# Binder edits along a strand of a glycosyltransferase-like domain

The binder covers an exposed β-strand and its flanking helices on a glycosyltransferase subfamily 4-like N-terminal domain-containing protein from Sporolactobacillus inulinus. All structures and binding changes described here come from computer prediction, not experiment.

Target sequence: MDHLSVKLLVISPFVPYDHVDHAGGQIHNFYLKKFQKSPHFDLRLLTCAFESELNKIDLGSHNIDNELIIKKSGMGRIIRGIYNLNSRFNLFNTYGGELSGFFKSKVLTHLRKLKKEKYNPDVIILVWTQSAFLIEKIQEYYPHAKYILVEHDVTFLGMKRKYNLENNKV

Starting binder sequence: MDISEFKKIIKKLPKDGNFVFISMDEDGIAIFKSKEKNIKDEEFKEYLKLILKIFSGDEFSRVRIVI

A model of the two together, with the target as the first chain:
């Protein structure tokens, strides 16, 4: 098989699975599994799950190659608190930000692992705001990849009309 | 995502037009592109066509381009 497929990396802060309890997650789950079934794509998923979700995850039964970040209940708040404190007082050199410092750190760790494995995606899909904010850092690993930002919870479509009328309230 | 977050993300995007922003919900699909009016990269156009076929599906959505 000499030319099969587009190497597709999907980065998502919320693991998809059947019967996930929100509409955005259901949409995400739907197209992710269609990507896996398509002969045009060589899919890999980098995503995050709460420990309480582990028994609901069905990635393995769909043969989806994945990197799974596990977030313990309560520990995510503690870790985020430590990163926020460090960013305020510069206590130690960490790569953390106001939004999802834990998620950012783990994504970058997995990207270093993928680079060591010589994985080079053609397209990177950044799902939701948390992933989209990482685009500058992710581009440092994959500067030639094509980027698609996908959001399932956009509140500004009505605001687009106001923006086009040069009303800059946000 | 609110408009403030959108504006911050847009500033982070590559200037060479190697990105697309897609909003997808129960009501449909909206595509926002960069300040550049058209994607010039033919390889990206081909990838995007394949990906949009997955997103749109025959039974679930209608695609609208929002500029």
């Amino acid at each position: 098989m000499d030319h099969l497929s587009v190497k597709l990396l999907v980065i998502s802060p919320f693991v998809p699975y059947d019967h996930v309890d929100h509409a955005g997650g259901q949409i995400h789950n739907f197209y992710l599994k269609k990507f896996q079934k398509s002969p045009h794509f060589d899919l890999r998923l980098l995503t995050c799950a709460f420990e309480s979700e582990l028994n609901k995850i069905d990635l393995g039964s769909h043969n989806i190659d994945n990197e799974l970040i596990i977030k313990k209940s309560g520990m995510g708040r503690i870790i985020r608190g430590i990163y926020n404190l460090n960013s305020r007082f510069n206590l130690f050199n960490t790569y953390g930000g106001e939004l999802s410092g834990f998620f950012k750190s783990k994504v970058l760790t997995h990207l270093r692992k993928l680079k060591k494995e010589k994985y080079n995606p053609d397209v990177i899909i950044l799902v939701w705001t948390q992933s989209a904010f990482l685009i500058e850092k992710i581009q440092e690993y994959y500067p030639h990849a094509k980027y698609i930002l996908v959001e399932h919870d956009v509140t500004f479509l009505g605001m687009k009309r106001k923006y086009n009328l040069e009303n800059n309230k946000v | 995502m609110d408009i403030s977050e959108f504006k911050k993300i847009i500033k982070k995007l590559p200037k060479d037009g190697n990105f697309v922003f897609i909003s997808m919900d129960e009501d449909g699909i909206a595509i926002f592109k960069s300040k550049e009016k058209n994607i010039k990269d033919e390889e990206f156009k081909e990838y995007l066509k394949l990906i949009l076929k997955i997103f749109s599906g025959d039974e679930f959505s209608r695609v609208r381009i929002v500029i």

The binder's first strand pairs with target Tyr147 to Glu151. Its first helix lies against target Thr129 and Phe133, and its second against target Tyr31, Phe35, Phe41 and Ile148. Each design edits the current lead, initially the starting binder, and is compared with it. Edited residues always belong to the binder.

## Design 1: Phe44 to Asn and Tyr47 to Met

The predicted effect of these second-helix edits on binding is strongly detrimental. Phe44 packs against target Lys146 and Ile148, whereas Asn reaches only Lys146. Met47 keeps most of the tyrosine's contacts but loses target Asp122. Removing two rings probably thins the hydrophobic cover here, and neither edit is kept.

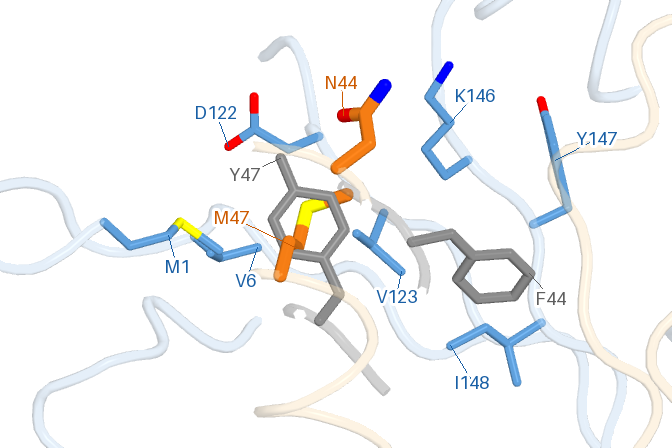
Phe44 to Asn and Tyr47 to Met near target Asp122, Lys146 and Ile148, with old side chains gray, new ones orange and target residues blue. Dashes in these pictures mark polar contacts in a single prediction; the text follows the consensus of the predictions, so the two can differ.

## Design 2: Glu5 to Asp and Phe6 to Val

With these first-helix edits, affinity will probably increase. The shorter Asp5 gives up contact with target Thr129 and Phe133, while position 6 moves from target Phe156 to Val154. Binder Glu43 gains a salt bridge to target Lys146. Neither edit can be credited alone, and the pair becomes the current lead.

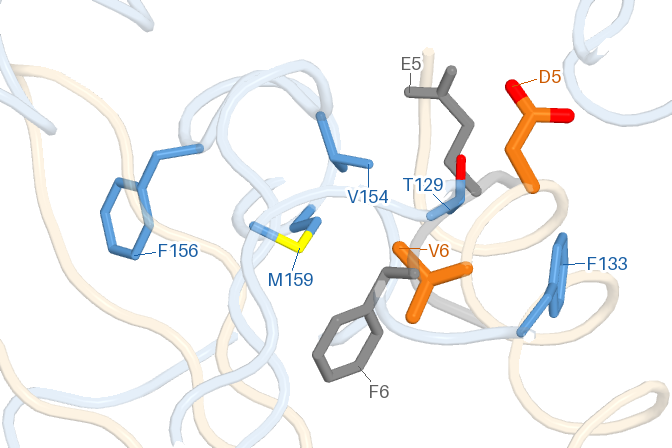
Glu5 to Asp and Phe6 to Val near target Thr129, Phe133, Val154 and Phe156.

## Design 3: Ile3 to Glu, Asn18 to Gly and Phe55 to Tyr

Modelled binding holds steady with these three edits. Glu3 loses the isoleucine's packing on target Met159 and Tyr163, and Tyr55 keeps target Tyr31 and Phe35 but loses Val150. In a shifted pose, loop residue Gly18 gains backbone hydrogen bonds to target Tyr147 and Leu149, perhaps offsetting those losses. The current lead stays.

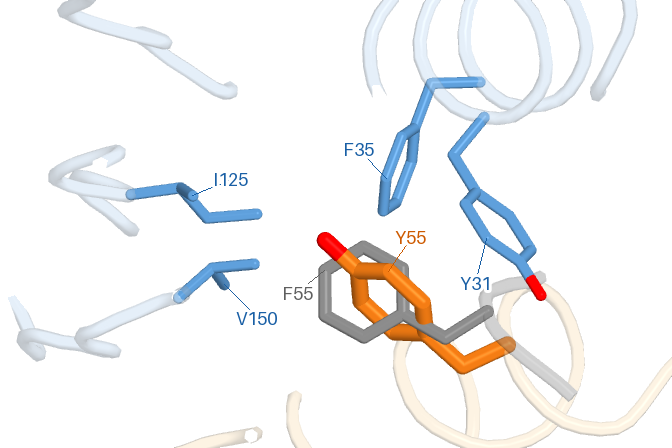
Phe55 to Tyr near target Tyr31, Phe35 and Val150.

## Design 4: Val20 to Ala and Phe21 to Tyr

The computed effect of these strand edits is very unfavorable. Position 20 keeps its backbone bonds to target Tyr147 and Leu149, and position 21 still touches target Leu149 and Glu151. However, the binder shifts, and its Leu13 and Pro14 lose contacts with the target helix bearing Phe133. Both edits are dropped.

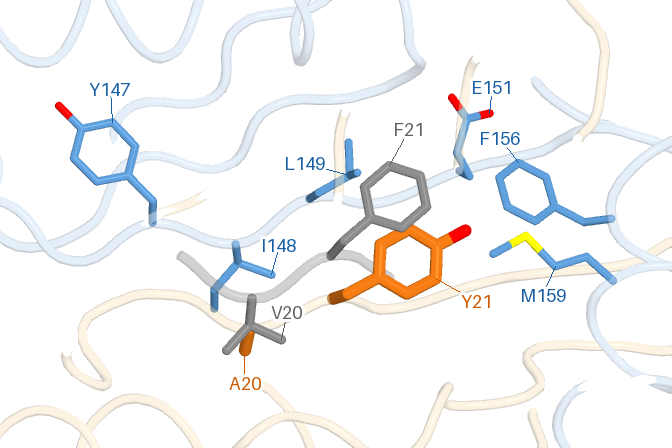
Val20 to Ala and Phe21 to Tyr near target Tyr147, Leu149 and Glu151.

## Design 5: Asn18 to Ile, Arg62 to Thr and Val63 to Leu

After these edits, affinity will probably fall sharply. Ile18 gains a backbone bond to target Tyr147, and third-strand positions 62 and 63 have little target contact before or after. The binder moves, losing packing on target Phe133, Ile135 and Glu136. No single edit explains this, and none is kept.

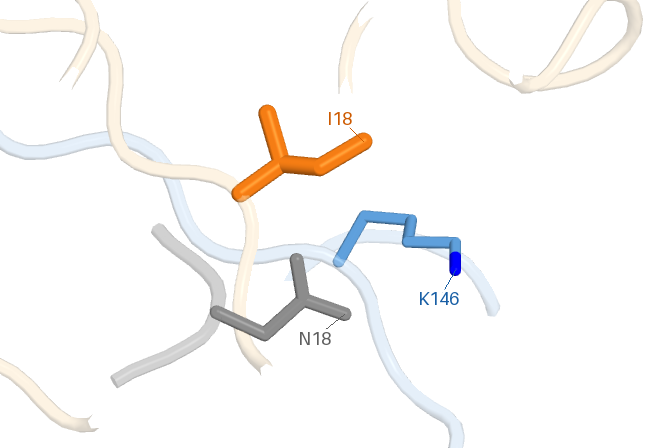
Asn18 to Ile near target Lys146.

## Design 6: Ile51 to Val

With Ile51 to Val, predicted binding is essentially unchanged. This second-helix position loses target Ile125 but still meets Phe35, Phe41 and Ile148. The hydrophobic patch apparently tolerates one carbon fewer, and the current lead retains Ile.

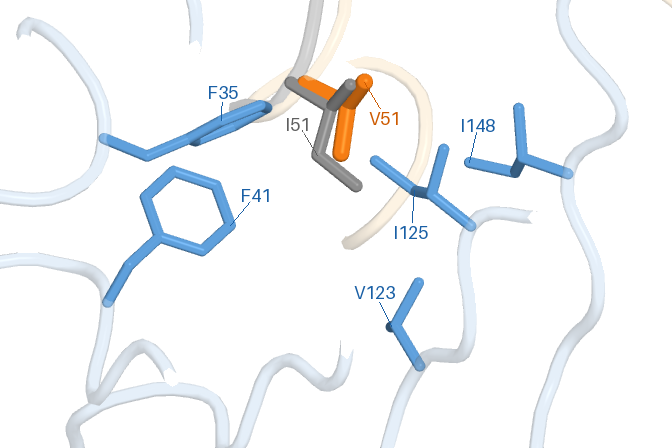
Ile51 to Val among target Phe35, Phe41, Ile125 and Ile148.

## Design 7: Phe32 to Tyr

The modelled effect of Phe32 to Tyr is neutral. This second-strand residue loses its contact with target Met159, while a shift brings binder Glu59 and Phe60 onto target Phe30 and Ile27, respectively. The changes may cancel, and Phe stays.

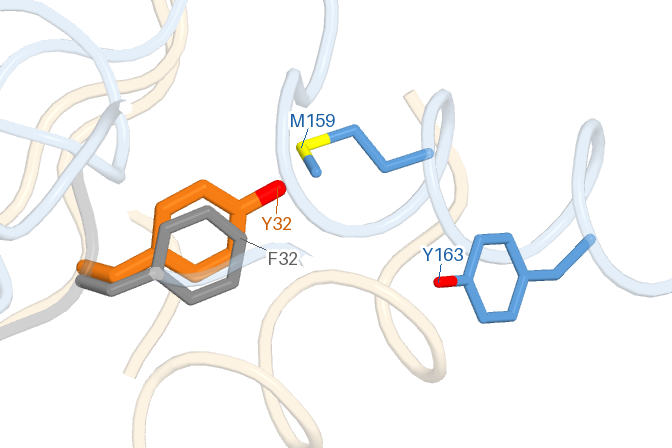
Phe32 to Tyr near target Met159 and Tyr163.

## Design 8: Ile9 to Val, Ile22 to Pro and Glu26 to Pro

These edits will probably reduce affinity greatly, and no reliable bound structure emerges. In the current lead, Ile9 rests on target Thr129 and Phe133, Glu26 grazes target Ile27, and Ile22 makes backbone bonds with target Leu149 and Glu151. Proline lacks an amide hydrogen, making Pro22 a likely, though unisolated, cause. All three are discarded.

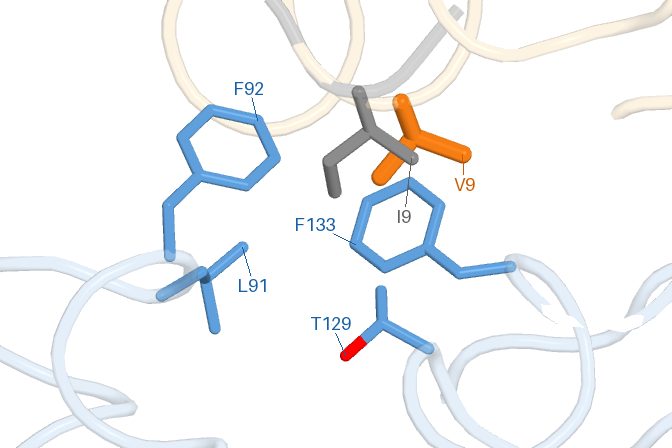
Ile9 to Val near target Thr129 and Phe133, with the variant laid onto the earlier pose.

## Design 9: Val20 to Met, Asp41 to Trp and Ile51 to Leu

With this combination, computed binding weakens greatly. Met20 preserves the strand pairing. Trp41 replaces a salt bridge to target Lys146 with packing on Lys146 to Ile148, and Leu51 trades target Ile125 and Ile148 for Leu8. The added bulk may displace the second helix, since binder Phe44 also leaves target Ile148. The current lead stays.

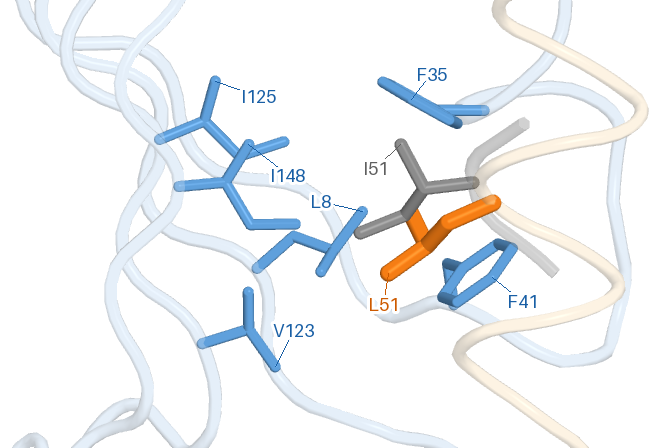
Ile51 to Leu among target Leu8, Phe35, Phe41, Ile125 and Ile148.

## Design 10: Pro14 to Arg, Ser23 to Ala and Ile51 to Tyr

The predicted effect is severely detrimental, and the binder's placement becomes uncertain. Beforehand, Pro14 touches target Ile135 and Glu136, Ser23 touches target Met159, and Ile51 sits in the hydrophobic patch. Tyrosine may be too large or polar for that patch, but the other edits could also be responsible. None is retained.

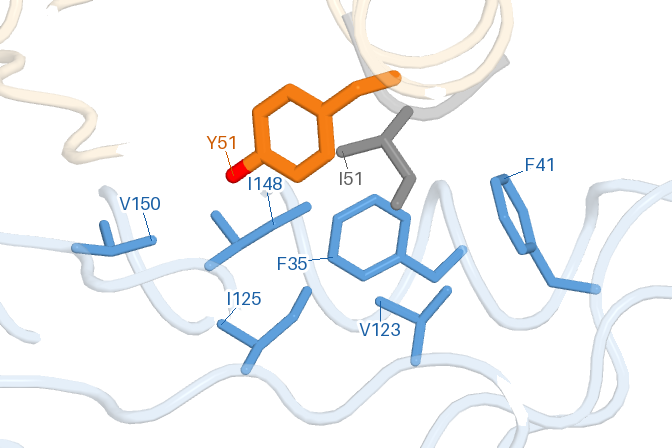
Ile51 to Tyr among target Phe35, Phe41, Ile125 and Ile148.

## Design 11: Lys7 to Pro and Leu50 to Phe

Following these edits, affinity will probably decrease. Pro7 removes a hydrogen bond to target Tyr163 and may distort the binder's first helix. Phe50 keeps target Phe41 but loses His40, and neighboring binder Ile51 loses target Ile125. The pair is set aside.

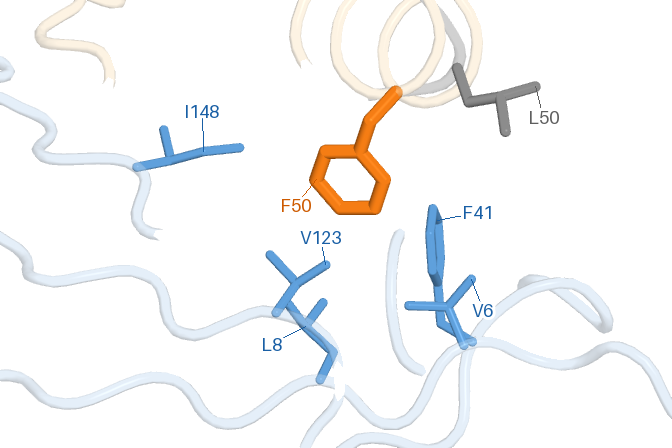
Leu50 to Phe near target Leu8, Phe41 and Val123, with the old binder laid onto the new pose.

## Design 12: Asp27 to Val

With Asp27 to Val, modelled binding weakens. The loop aspartate lies against target Phe156, whereas valine only brushes target Arg161 in a shifted pose. A branched, nonpolar residue may suit this loop poorly, so Asp remains.

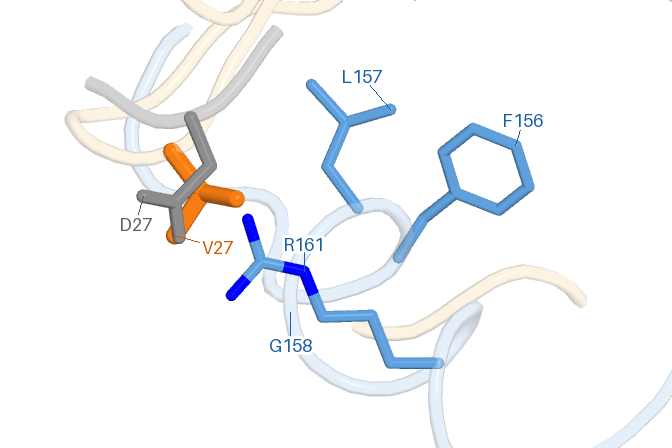
Asp27 to Val near target Phe156 and Arg161.

## Design 13: Lys7 to Met, Met24 to Asn and Ile54 to Leu

The computed effect of these edits is strongly detrimental. Asn24 adds backbone bonds along the target strand but loses the methionine's packing on target Ile27 and Tyr31. Leu54 also leaves Tyr31, gaining target Phe41, and Met7 cannot keep the hydrogen bond to target Tyr163. Uncovering Tyr31 plausibly outweighs the new bonds. The current lead stays.

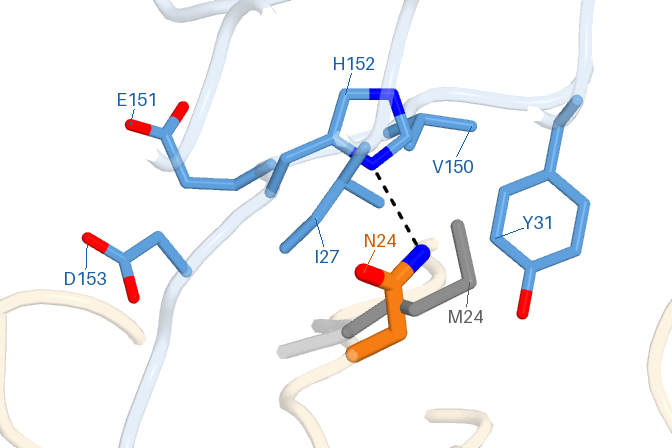
Met24 to Asn near target Ile27, Tyr31, Glu151 and His152.

## Design 14: Lys7 to Met, Ser23 to Arg and Met24 to Val

With these edits, affinity will probably increase. Val24 keeps the backbone bonds and the packing on target Tyr31 and His152, exchanging Ile27 for Val150. Position 23 moves from target Met159 to Glu151, where arginine's positive charge may help. Met7 again makes no lasting contact, so the strand edits are the likelier contributors. All three enter the current lead.

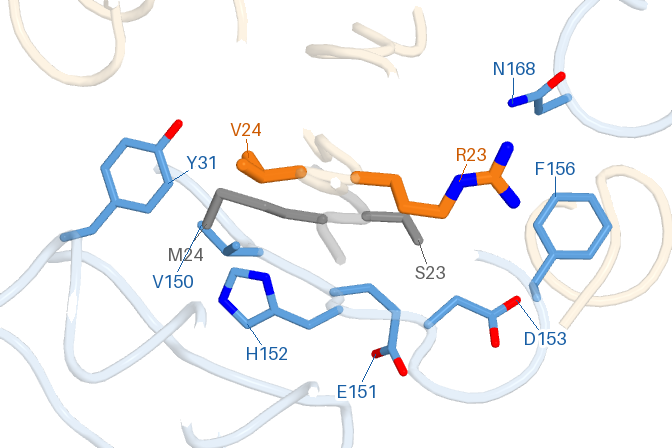
Ser23 to Arg and Met24 to Val near target Tyr31, Val150, Glu151 and His152.

## Design 15: Val20 to Ala

With Val20 to Ala alone, predicted binding weakens sharply. Alanine touches target Ile148 and keeps the backbone pairing with Leu149, but loses that with Tyr147 as the binder shifts. Valine's branched side chain favors strand geometry and may steady this segment. It is retained.

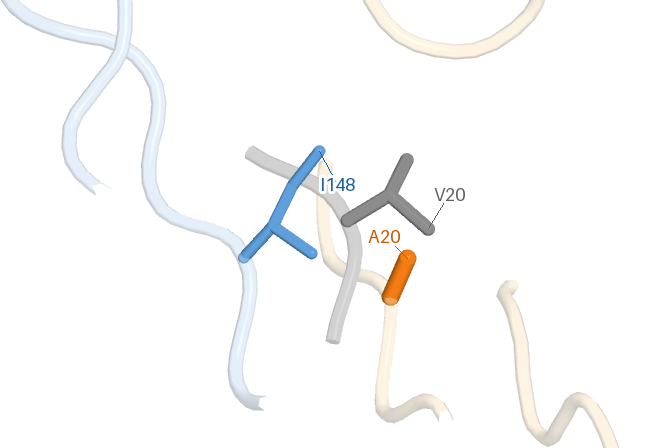
Val20 to Ala near target Ile148, with the old binder laid onto the new pose.

## Design 16: Asp2 to Asn

The modelled effect of Asp2 to Asn is favorable. Asp2, near the binder's amino terminus, grazes target Asp153, while Asn makes no persistent contact. Binder Met1 and Val24 gain backbone bonds to target His152 and Asp153, respectively. Relief of repulsion between the aspartates may explain the gain, and this design becomes the current lead.

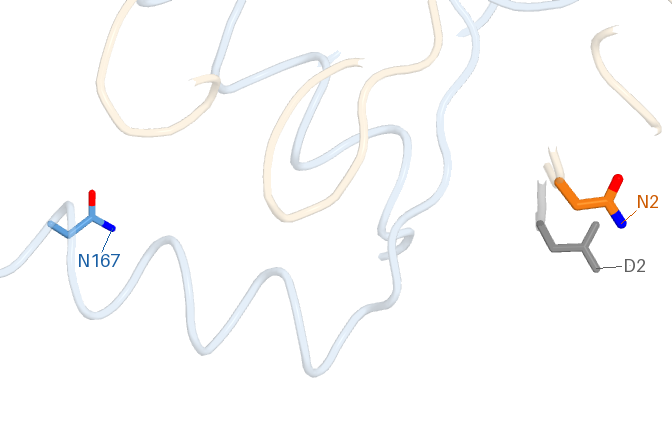
Asp2 to Asn near target Asn167.

## Design 17: Asn18 to Gly and Phe21 to Tyr

After these edits, affinity will probably drop steeply. Gly18 loses the asparagine's hydrogen bonds to target Gln139 and Ala145, while Tyr21 still meets target Leu149 and Glu151. Gly18 appears in the neutral design 3, whereas both designs with Tyr21 fare badly. This casts suspicion on the hydroxyl without isolating it. Neither edit is kept.

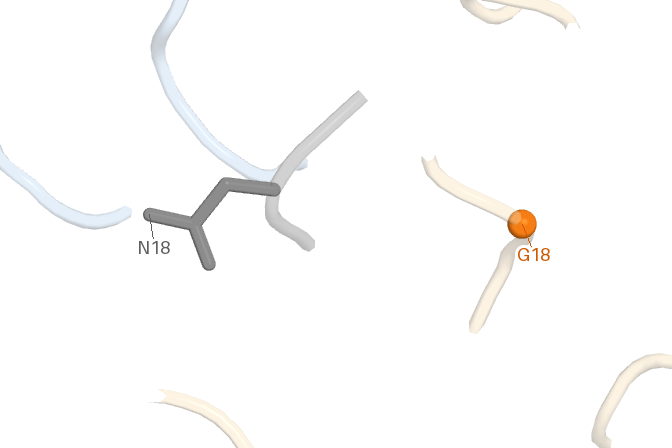
Asn18 to Gly, with the old binder laid onto the new pose and no target residue close enough to draw.

## Design 18: Val20 to Ala

With Val20 to Ala in the current lead, computed binding again weakens greatly. Pairing with target Tyr147 and Leu149 survives this time, so lost bonds at this position cannot be the general explanation. As in designs 4 and 15, the binder shifts and its Leu13 leaves target Phe133, suggesting that valine helps position the binder. Val20 stays.

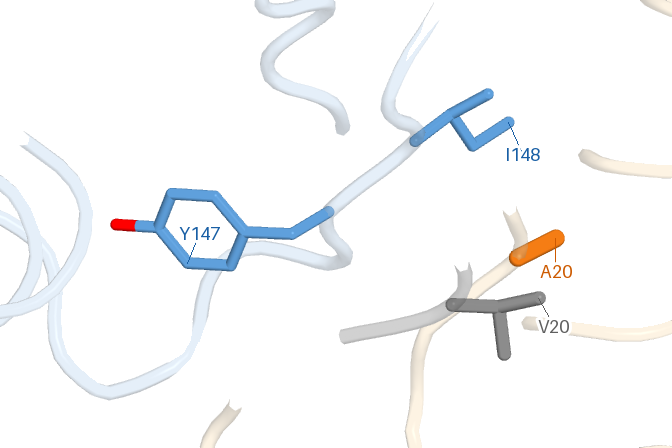
Val20 to Ala beside target Tyr147 and Ile148.

## What the target wants from a binder

Design 16 is the best overall, with a confidently modelled interface and much better predicted binding than the start. It carries Asp2 to Asn, Glu5 to Asp, Phe6 to Val, Lys7 to Met, Ser23 to Arg and Met24 to Val.

Final binder sequence: MNISDVMKIIKKLPKDGNFVFIRVDEDGIAIFKSKEKNIKDEEFKEYLKLILKIFSGDEFSRVRIVI

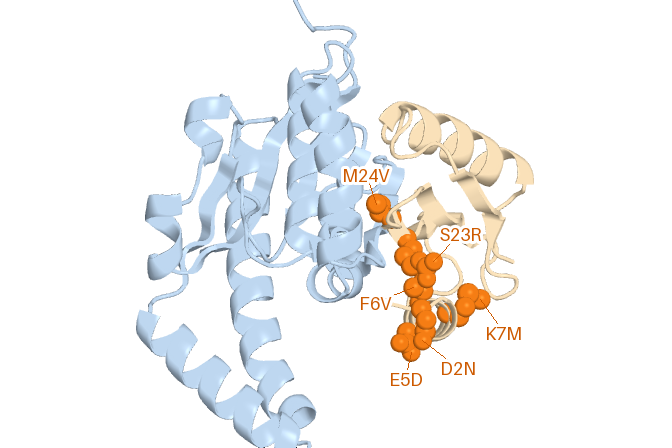
The final complex, with the target pale blue, the binder pale orange and side chains that differ from the start as orange spheres.

The predictions favor a binder strand that pairs with target Tyr147 to Asp153. Valine at binder position 20 has the clearest support, and the best design continues with nonpolar Phe21, Ile22 and Val24. Near target Asp153, the modelled preference is for a neutral residue at binder position 2, with binder Arg23 supplying a salt bridge.

On the flanks, the predictions favor hydrophobic cover: binder Ile9 and Leu13 on target Phe133, Tyr47 and Ile51 (or Val) on target Ile148, and Ile54, Phe55 and Phe60 over the aromatic patch around target Tyr31 and Phe35.

They argue most directly against Ala20 and Val27 in the binder. Evidence from combined edits also discourages proline in the pairing strand or first helix, tyrosine at 21 or 51, asparagine at 24, and removing the rings at 44 and 47 together.